# Substitutions in a nanobody designed against a muconolactone isomerase domain protein

The starting design is a 125-residue nanobody (VHH) modelled in complex with a muconolactone isomerase domain-containing protein from Actinomycetota. All structures and effects described here come from computation, not from experiment.

Target sequence: MNSYMVVATFKDGVTQEEIRELIPAEQAQAKVLEEKGLLGVIKVAMPRRTVFIEAFAQDETDLASTIASLPLAKLWDLEFFATTPPAGTLPQ

Starting nanobody sequence: QVQLQESGGGTVQPGGSLKLSCSAAPEIAELIGYMGWFRQAPGQEREFVAGISIGDGTTYYADSVKGRFTISRDNAMNAVYLQMNSVKAEDTAVYYCAALNFYARSFSTDEVQYWGQGTQVTVSS

Predicted structure:
Amino acid sequence: MNSYMVVATFKDGVTQEEIRELIPAEQAQAKVLEEKGLLGVIKVAMPRRTVFIEAFAQDETDLASTIASLPLAKLWDLEFFATTPPAGTLPQ
Amino acid sequence: QVQLQESGGGTVQPGGSLKLSCSAAPEIAELIGYMGWFRQAPGQEREFVAGISIGDGTTYYADSVKGRFTISRDNAMNAVYLQMNSVKAEDTAVYYCAALNFYARSFSTDEVQYWGQGTQVTVSS
């Protein structure tokens, strides 16, 4: 599987109530995907309304399907980045 | 910038009561899934005390405080409260408000995204 970072920014005009309404379903689906090894670390940049999702997929088509299965995905503008693990300790 | 504002700390006699409050700044509140308190006595690690789910109000307590402390929320004010009853000398610590995003799996220090600055609770005569 290939490694990706997904940058998910909430669309303009999305309200707190719209987000809170989907949270239980989001939590359930994120757990399912994590247990399948499809999601890794998730970080939330609260003041900037952005979610950073470490994800694993065979290609970007599978990645897009995986992310689209999250209830909050319809509220996001998405950008996918193929990533490479660090090569170890960097020279300094 | 203060993201979590605690209040209500102070000195209380053993067996007495104290109420802590914590409010989240509006800019972080919408993505918070859980809030609560940890505490730290000198020379010890921060330990979980009590937490609450912002979404459904489910409460969580460390065994050491069950039956004595009660956590509650006011979602309109983005606030949580810790009612501390029947306090003991062992409850003396700095109490830190904690906020976790809605992807958090547990109340561990690794999962806490924002910490308050802390409020001292001292149980003594």

Residues are numbered sequentially along each chain, not by an antibody scheme. The nanobody rests its CDR1 and CDR3 loops on a site formed by helices and strands. In CDR1, I28, L31 and I32 gather around target M46, E30 pairs with target R49, and Y34 hydrogen-bonds to target Q27. In CDR3, F102 and Y103 lie against a largely nonpolar surface, R105 pairs with target E34, and N101, Q113 and Y114 meet target V44 or M46.

Each design is made from, and compared with, the parent sequence, meaning the best design up to that point. Substituted positions always belong to the nanobody.

## 1. R to K at position 105

In CDR3, R105 forms a salt bridge with E34 on a target helix. Changing it to K is predicted to stabilize the complex, and this design becomes the parent sequence. K105 makes the same salt bridge, so the contacts do not explain the gain, although the smaller charged tip of lysine may fit more easily.

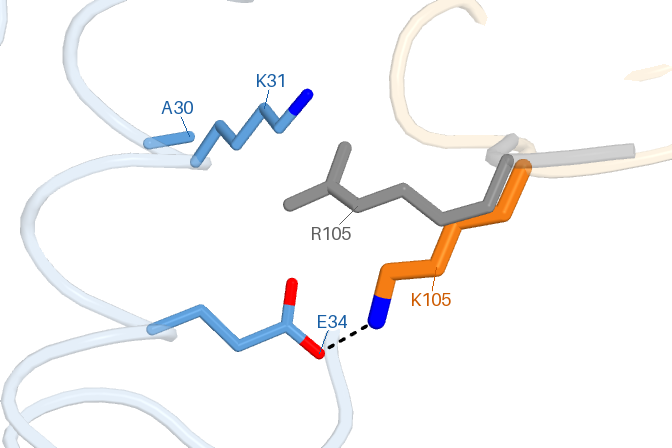
R to K at position 105 beside target A30, K31 and E34, with the old side chain gray, the new one orange and target residues blue. Throughout, dashed lines are the polar contacts of just the one model drawn; the text counts only contacts that most of the models share.

## 2. Substitutions at positions 102, 103, 105 and 114

This CDR3 design combines F to Y at position 102, Y to N at 103, K to N at 105 and Y to Q at 114. In the parent sequence, F102 touches target I23 and L72, and its backbone bonds to target Q27. Y103 hydrogen-bonds to target E26 and lies against that residue and target A30, I42, V44 and V51. K105 pairs with target E34, and Y114 rests on target M46.

The combination is predicted to destabilize the complex severely and is discarded. The nanobody can no longer be placed reliably on the target. Losing two aromatic rings and a charge at once is a plausible cause, but no single substitution can be blamed.

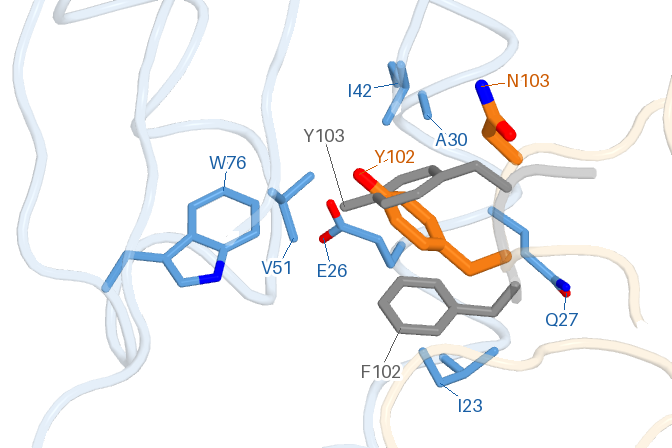
F to Y at position 102 and Y to N at position 103, with target I23, E26, Q27, I42 and V51.

## 3. G to A at position 55

G55, in CDR2, has no persistent contact with the target. With A in its place, a more stable complex is predicted, and the substitution is carried forward. A55 rests against target I23 and P24. Its methyl group probably covers a little of this nonpolar helix surface, and alanine may also make the loop less flexible.

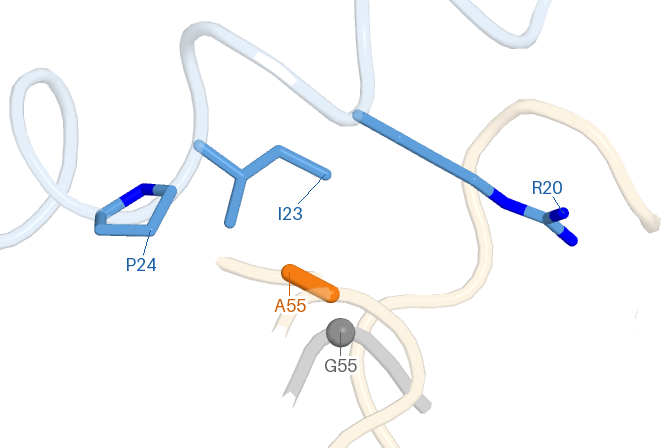
G to A at position 55, with target R20, I23 and P24.

## 4. I to W at position 32

The CDR1 residue I32 lies against target M46. Replacing it with W is predicted to destabilize the complex strongly, so the parent sequence is kept. W32 reaches target Q16, I19 and I23 as well as M46, but the nanobody shifts. Although new hydrogen bonds form elsewhere, nanobody I28 loses target M46 and P47. The indole seems too large for the original arrangement, and its extra contacts do not compensate.

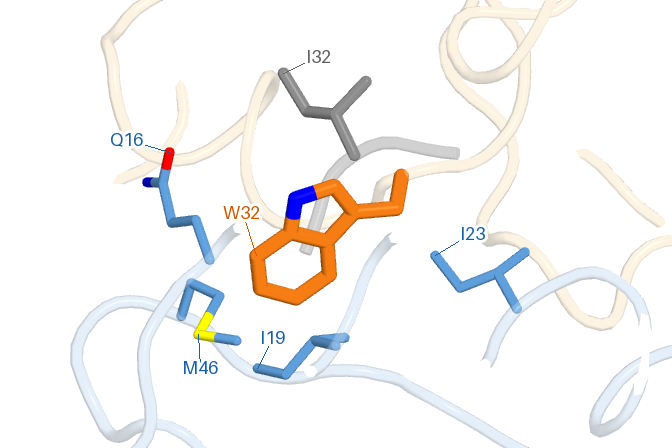
I to W at position 32, with target Q16, I19, I23 and M46.

## 5. E to Q at position 111

E111 belongs to CDR3 but makes no lasting contact with the target. Substituting Q is predicted to leave the stability of the complex essentially unchanged, and it is not adopted. Q111 also stays clear of the target, which probably explains why removing the charge matters so little.

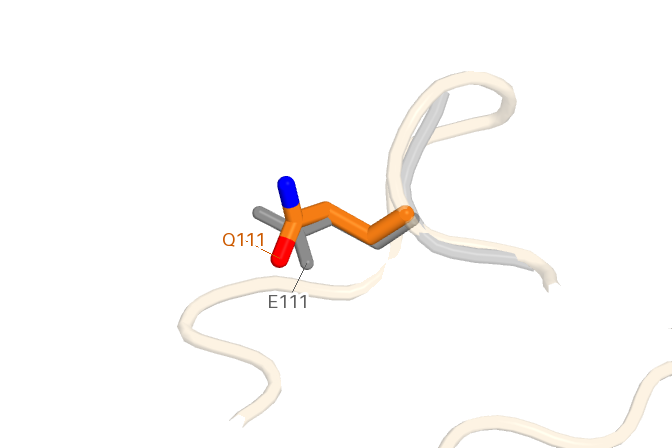
E to Q at position 111, with no target residue near enough to be drawn.

## 6. Substitutions at positions 28, 30, 31 and 54

CDR1 receives I to T at position 28, E to D at 30 and L to I at 31, while CDR2 receives I to P at 54. In the parent sequence, I28 touches target M46 and P47, and E30 touches target Q16 and pairs with target R49. L31 sits among target F10, I19, V44, M46 and R49, and I54 meets target R20.

A large destabilization is predicted, and none of these substitutions is retained. T28 has no regular contact, D30 only grazes target Q16 and M46, I31 only grazes target R20, and P54 lies on target I23. Much of the original CDR1 packing is gone, along with the salt bridge. This likely accounts for the loss, though the individual effects cannot be separated.

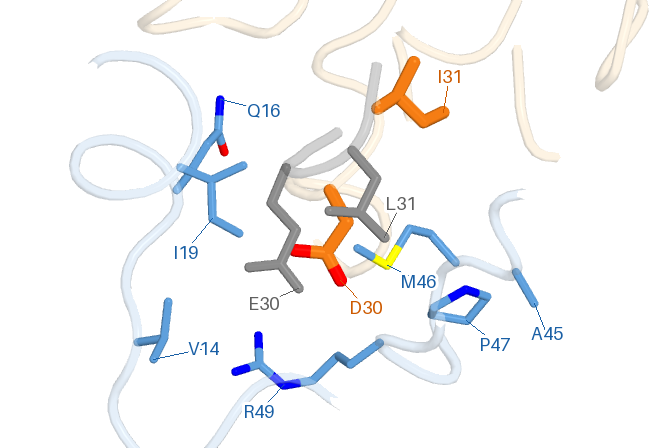
L to I at position 31 and E to D at position 30, with target Q16, I19, M46, P47 and R49.

## 7. Y to Q at position 103

Y103 of CDR3 spans target E26 and A30 on a helix and I42, V44 and V51 on the strands, and it hydrogen-bonds to E26. Q at this position is predicted to destabilize the complex greatly and is rejected. Q103 keeps only target I42, while nanobody F102 picks up target V44 and V51. Glutamine can form hydrogen bonds, but it apparently cannot fill the space as the ring does.

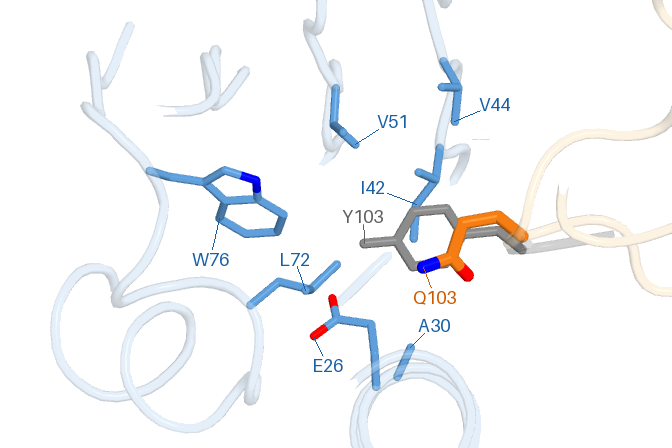
Y to Q at position 103, with target E26, A30, I42, V44 and V51.

## 8. I to F at position 32

Here F replaces I32, the CDR1 residue that leans on target M46. The modelled complex is much less stable, and the parent sequence stands. F32 finds no consistent contact, while nanobody I28, L31 and Y114 lose target P47, R49 and M46, respectively. As with W, a bulky ring at this position seems to disturb the surrounding packing.

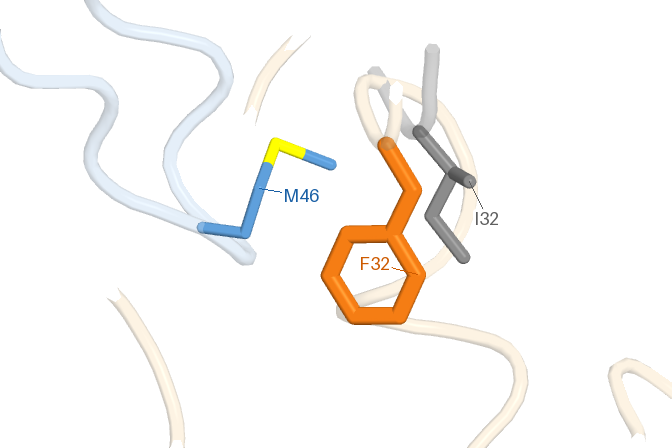
I to F at position 32, with target M46.

## 9. Y to T at position 103

T replaces Y103, which bonds to target E26 and covers the nonpolar surface beside it. This substitution is predicted to destabilize the complex sharply and is dropped. T103 touches only target I42, and nanobody I28 loses target M46 and P47. Threonine retains a hydroxyl group, but its side chain is probably too short to reach target E26 or span the site.

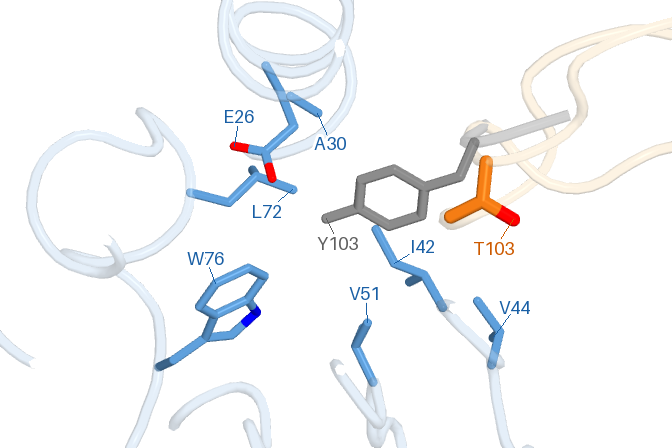
Y to T at position 103, with target E26, A30, I42, V44 and V51.

## 10. Substitutions at positions 30, 32, 54 and 102

This design spans all three CDRs, with E to L at position 30, I to A at 32, I to M at 54 and F to L at 102. On the target, the original residues meet Q16 and R49 (E30), M46 (I32), R20 (I54), and I23, Q27 and L72 (F102).

The set is predicted neither to stabilize nor to destabilize the complex appreciably, and the parent sequence is unchanged. L30 lies against target Q16, I19 and R49 without a salt bridge, A32 just brushes target M46, and M54 stays on target R20. L102 loses target L72 but keeps I23 and the backbone bond to Q27. The salt bridge and the ring at 102 thus appear dispensable in this combination, although gains and losses may be cancelling.

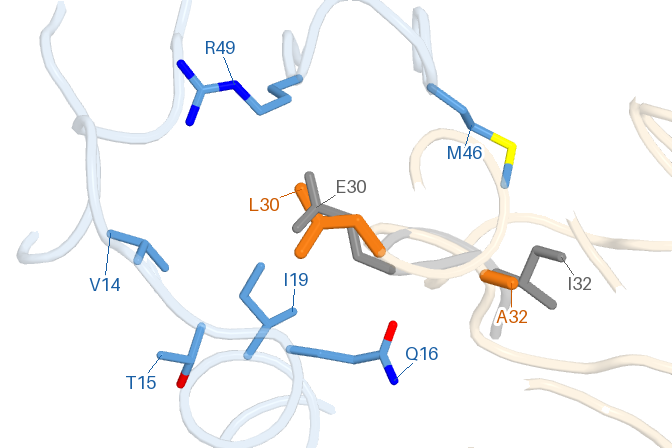
E to L at position 30 and I to A at position 32, with target Q16, I19, M46 and R49.

## 11. Y to R at position 103

R takes the place of Y103 and its contacts with target E26, A30, I42, V44 and V51. The prediction is a pronounced destabilization, so Y is retained. R103 touches target I42 and forms a salt bridge with target E34, but the other tyrosine contacts disappear, as do several in CDR1. The new charge pair seems a poor exchange for a ring that fills the nonpolar site.

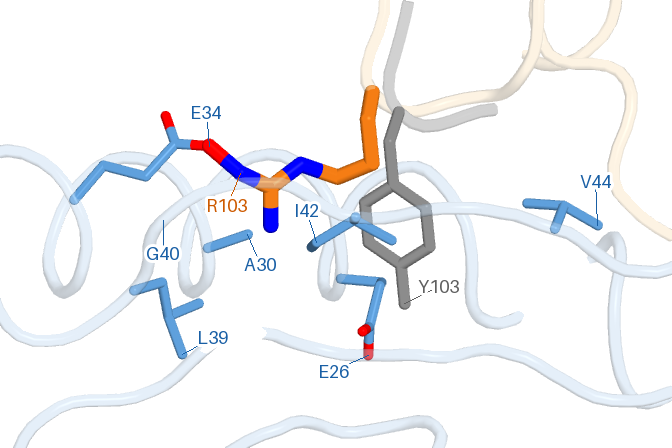
Y to R at position 103, with target E26, A30, E34, I42 and V44.

## 12. F to R at position 102

F102 in CDR3 touches target I23 and L72 and bonds through its backbone to target Q27. Introducing R is predicted to destabilize the complex substantially, and the design is set aside. R102 keeps target I23 and the backbone bond, but the nanobody moves and its I28 loses target M46 and P47. Since L is tolerated in design 10, the likely problem is a long, charged side chain in nonpolar surroundings, more than the missing ring.

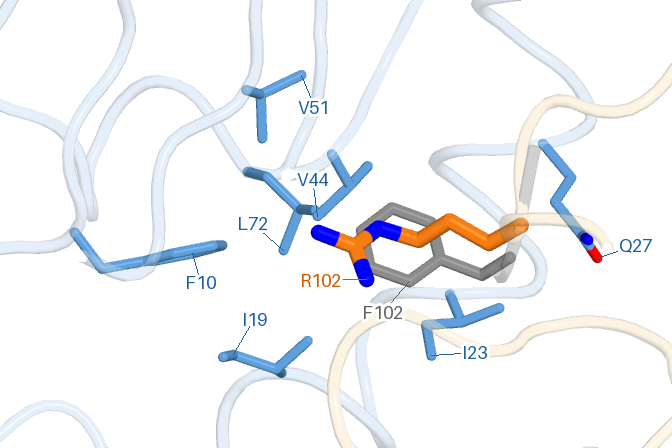
F to R at position 102, with target F10, I19, I23, Q27, V44 and L72.

## 13. N to R at position 101

N101 of CDR3 sits against V44 on a target strand. With R here, the complex is predicted to be far less stable, and the substitution is not kept. No dependable binding arrangement emerges, so contacts cannot reveal the cause. Arginine may simply be too large, or its charge unsuited to the neighboring target K43.

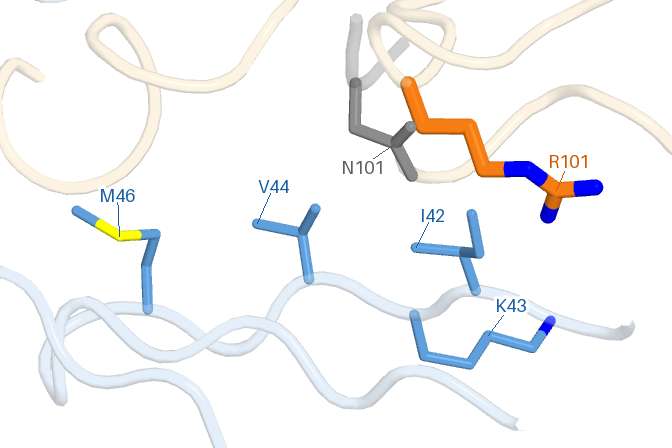
N to R at position 101, with target I42, K43, V44 and M46.

## 14. Substitutions at positions 30, 54, 56 and 102

The substitutions are E to A at position 30, I to M at 54, D to T at 56 and F to L at 102. In the parent sequence, E30 meets target Q16 and R49, I54 meets target R20, and F102 meets target I23, Q27 and L72. D56, in CDR2, has no regular partner.

Together they are predicted to stabilize the complex, and all four enter the parent sequence. Nanobody A30 keeps target Q16 but gives up the salt bridge, and M54 only skims target R20. L102 retains target I23 and the backbone bond to Q27, while T56 gains a contact with target P24. Design 10 shares M54 and L102 without a net gain, so the difference may lie in T56, A30 or the retention of I32. None is isolated here.

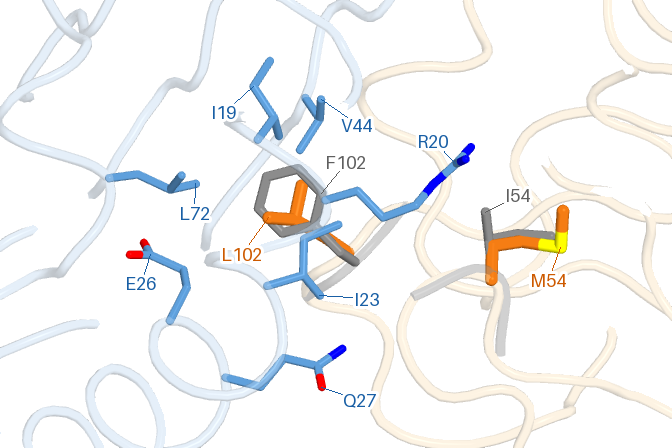
F to L at position 102 and I to M at position 54, with target I19, R20, I23, Q27 and L72.

## 15. Y to L at position 103

L is substituted for Y103, which still bonds to target E26 and bridges the helix and strands. A major loss of stability is predicted, and the parent sequence is kept. L103 touches only target Q27 and I42. Nonpolar character alone appears insufficient, probably because leucine lacks both the reach of tyrosine and its hydroxyl group.

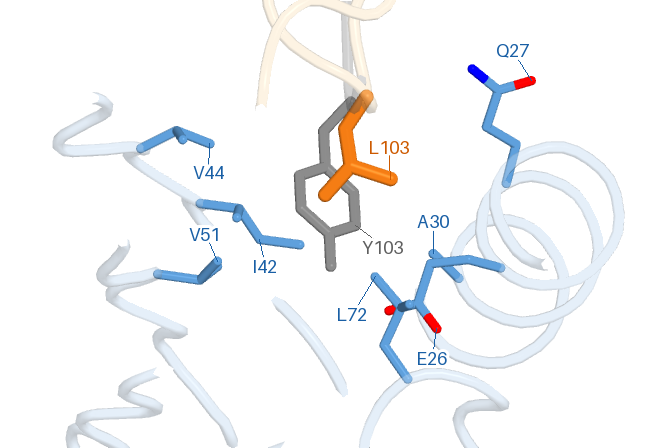
Y to L at position 103, with target E26, Q27, A30, I42, V44 and V51.

## 16. K to F at position 105

K105 in CDR3 forms the salt bridge with target E34. Exchanging it for F is predicted to destabilize the complex considerably, and K remains. F105 makes only glancing contact with that glutamate. Both K and R can pair with it, so the missing positive charge is the likely cause.

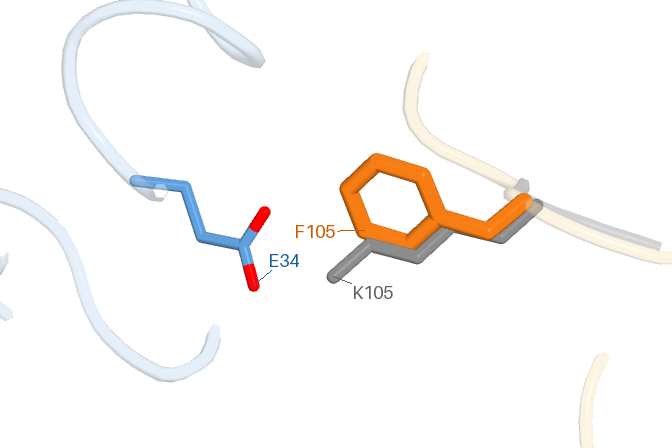
K to F at position 105, with target E34.

## The best design and what the target favors

Design 14 is the best overall and is predicted to form a much more stable complex than the starting nanobody. It carries A30, M54, A55, T56, L102 and K105. Its interface is modelled with confidence and also includes two framework residues, N75 against target R20 and N78 hydrogen-bonded to target Q16 and R20.

Final nanobody sequence: QVQLQESGGGTVQPGGSLKLSCSAAPEIAALIGYMGWFRQAPGQEREFVAGISMATGTTYYADSVKGRFTISRDNAMNAVYLQMNSVKAEDTAVYYCAALNLYAKSFSTDEVQYWGQGTQVTVSS

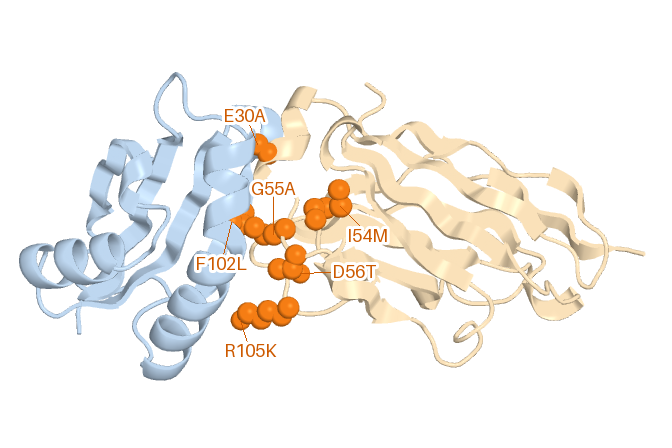
The whole final complex, with the target pale blue, the nanobody pale orange and side chains that differ from the start as orange spheres.

The predictions most clearly favor tyrosine at nanobody position 103, where it covers target A30, I42, V44 and V51 and bonds to target E26. Q, T, R and L all fall far short, although the roles of the ring and the hydroxyl are not separated. Position 102 suits a nonpolar residue, F or L, against target I23. Position 105 favors a positive charge facing target E34, with K preferred to R.

In CDR1, the predictions favor keeping aliphatic I28, L31 and I32 around target M46, whereas the salt bridge from position 30 to target R49 appears optional. In CDR2, they favor alanine at 55 against target I23 and P24, and possibly threonine at 56 beside it. They argue against large aromatic rings at 32, arginine at 101 or 102, and any substitution that gains new contacts at the expense of this packing.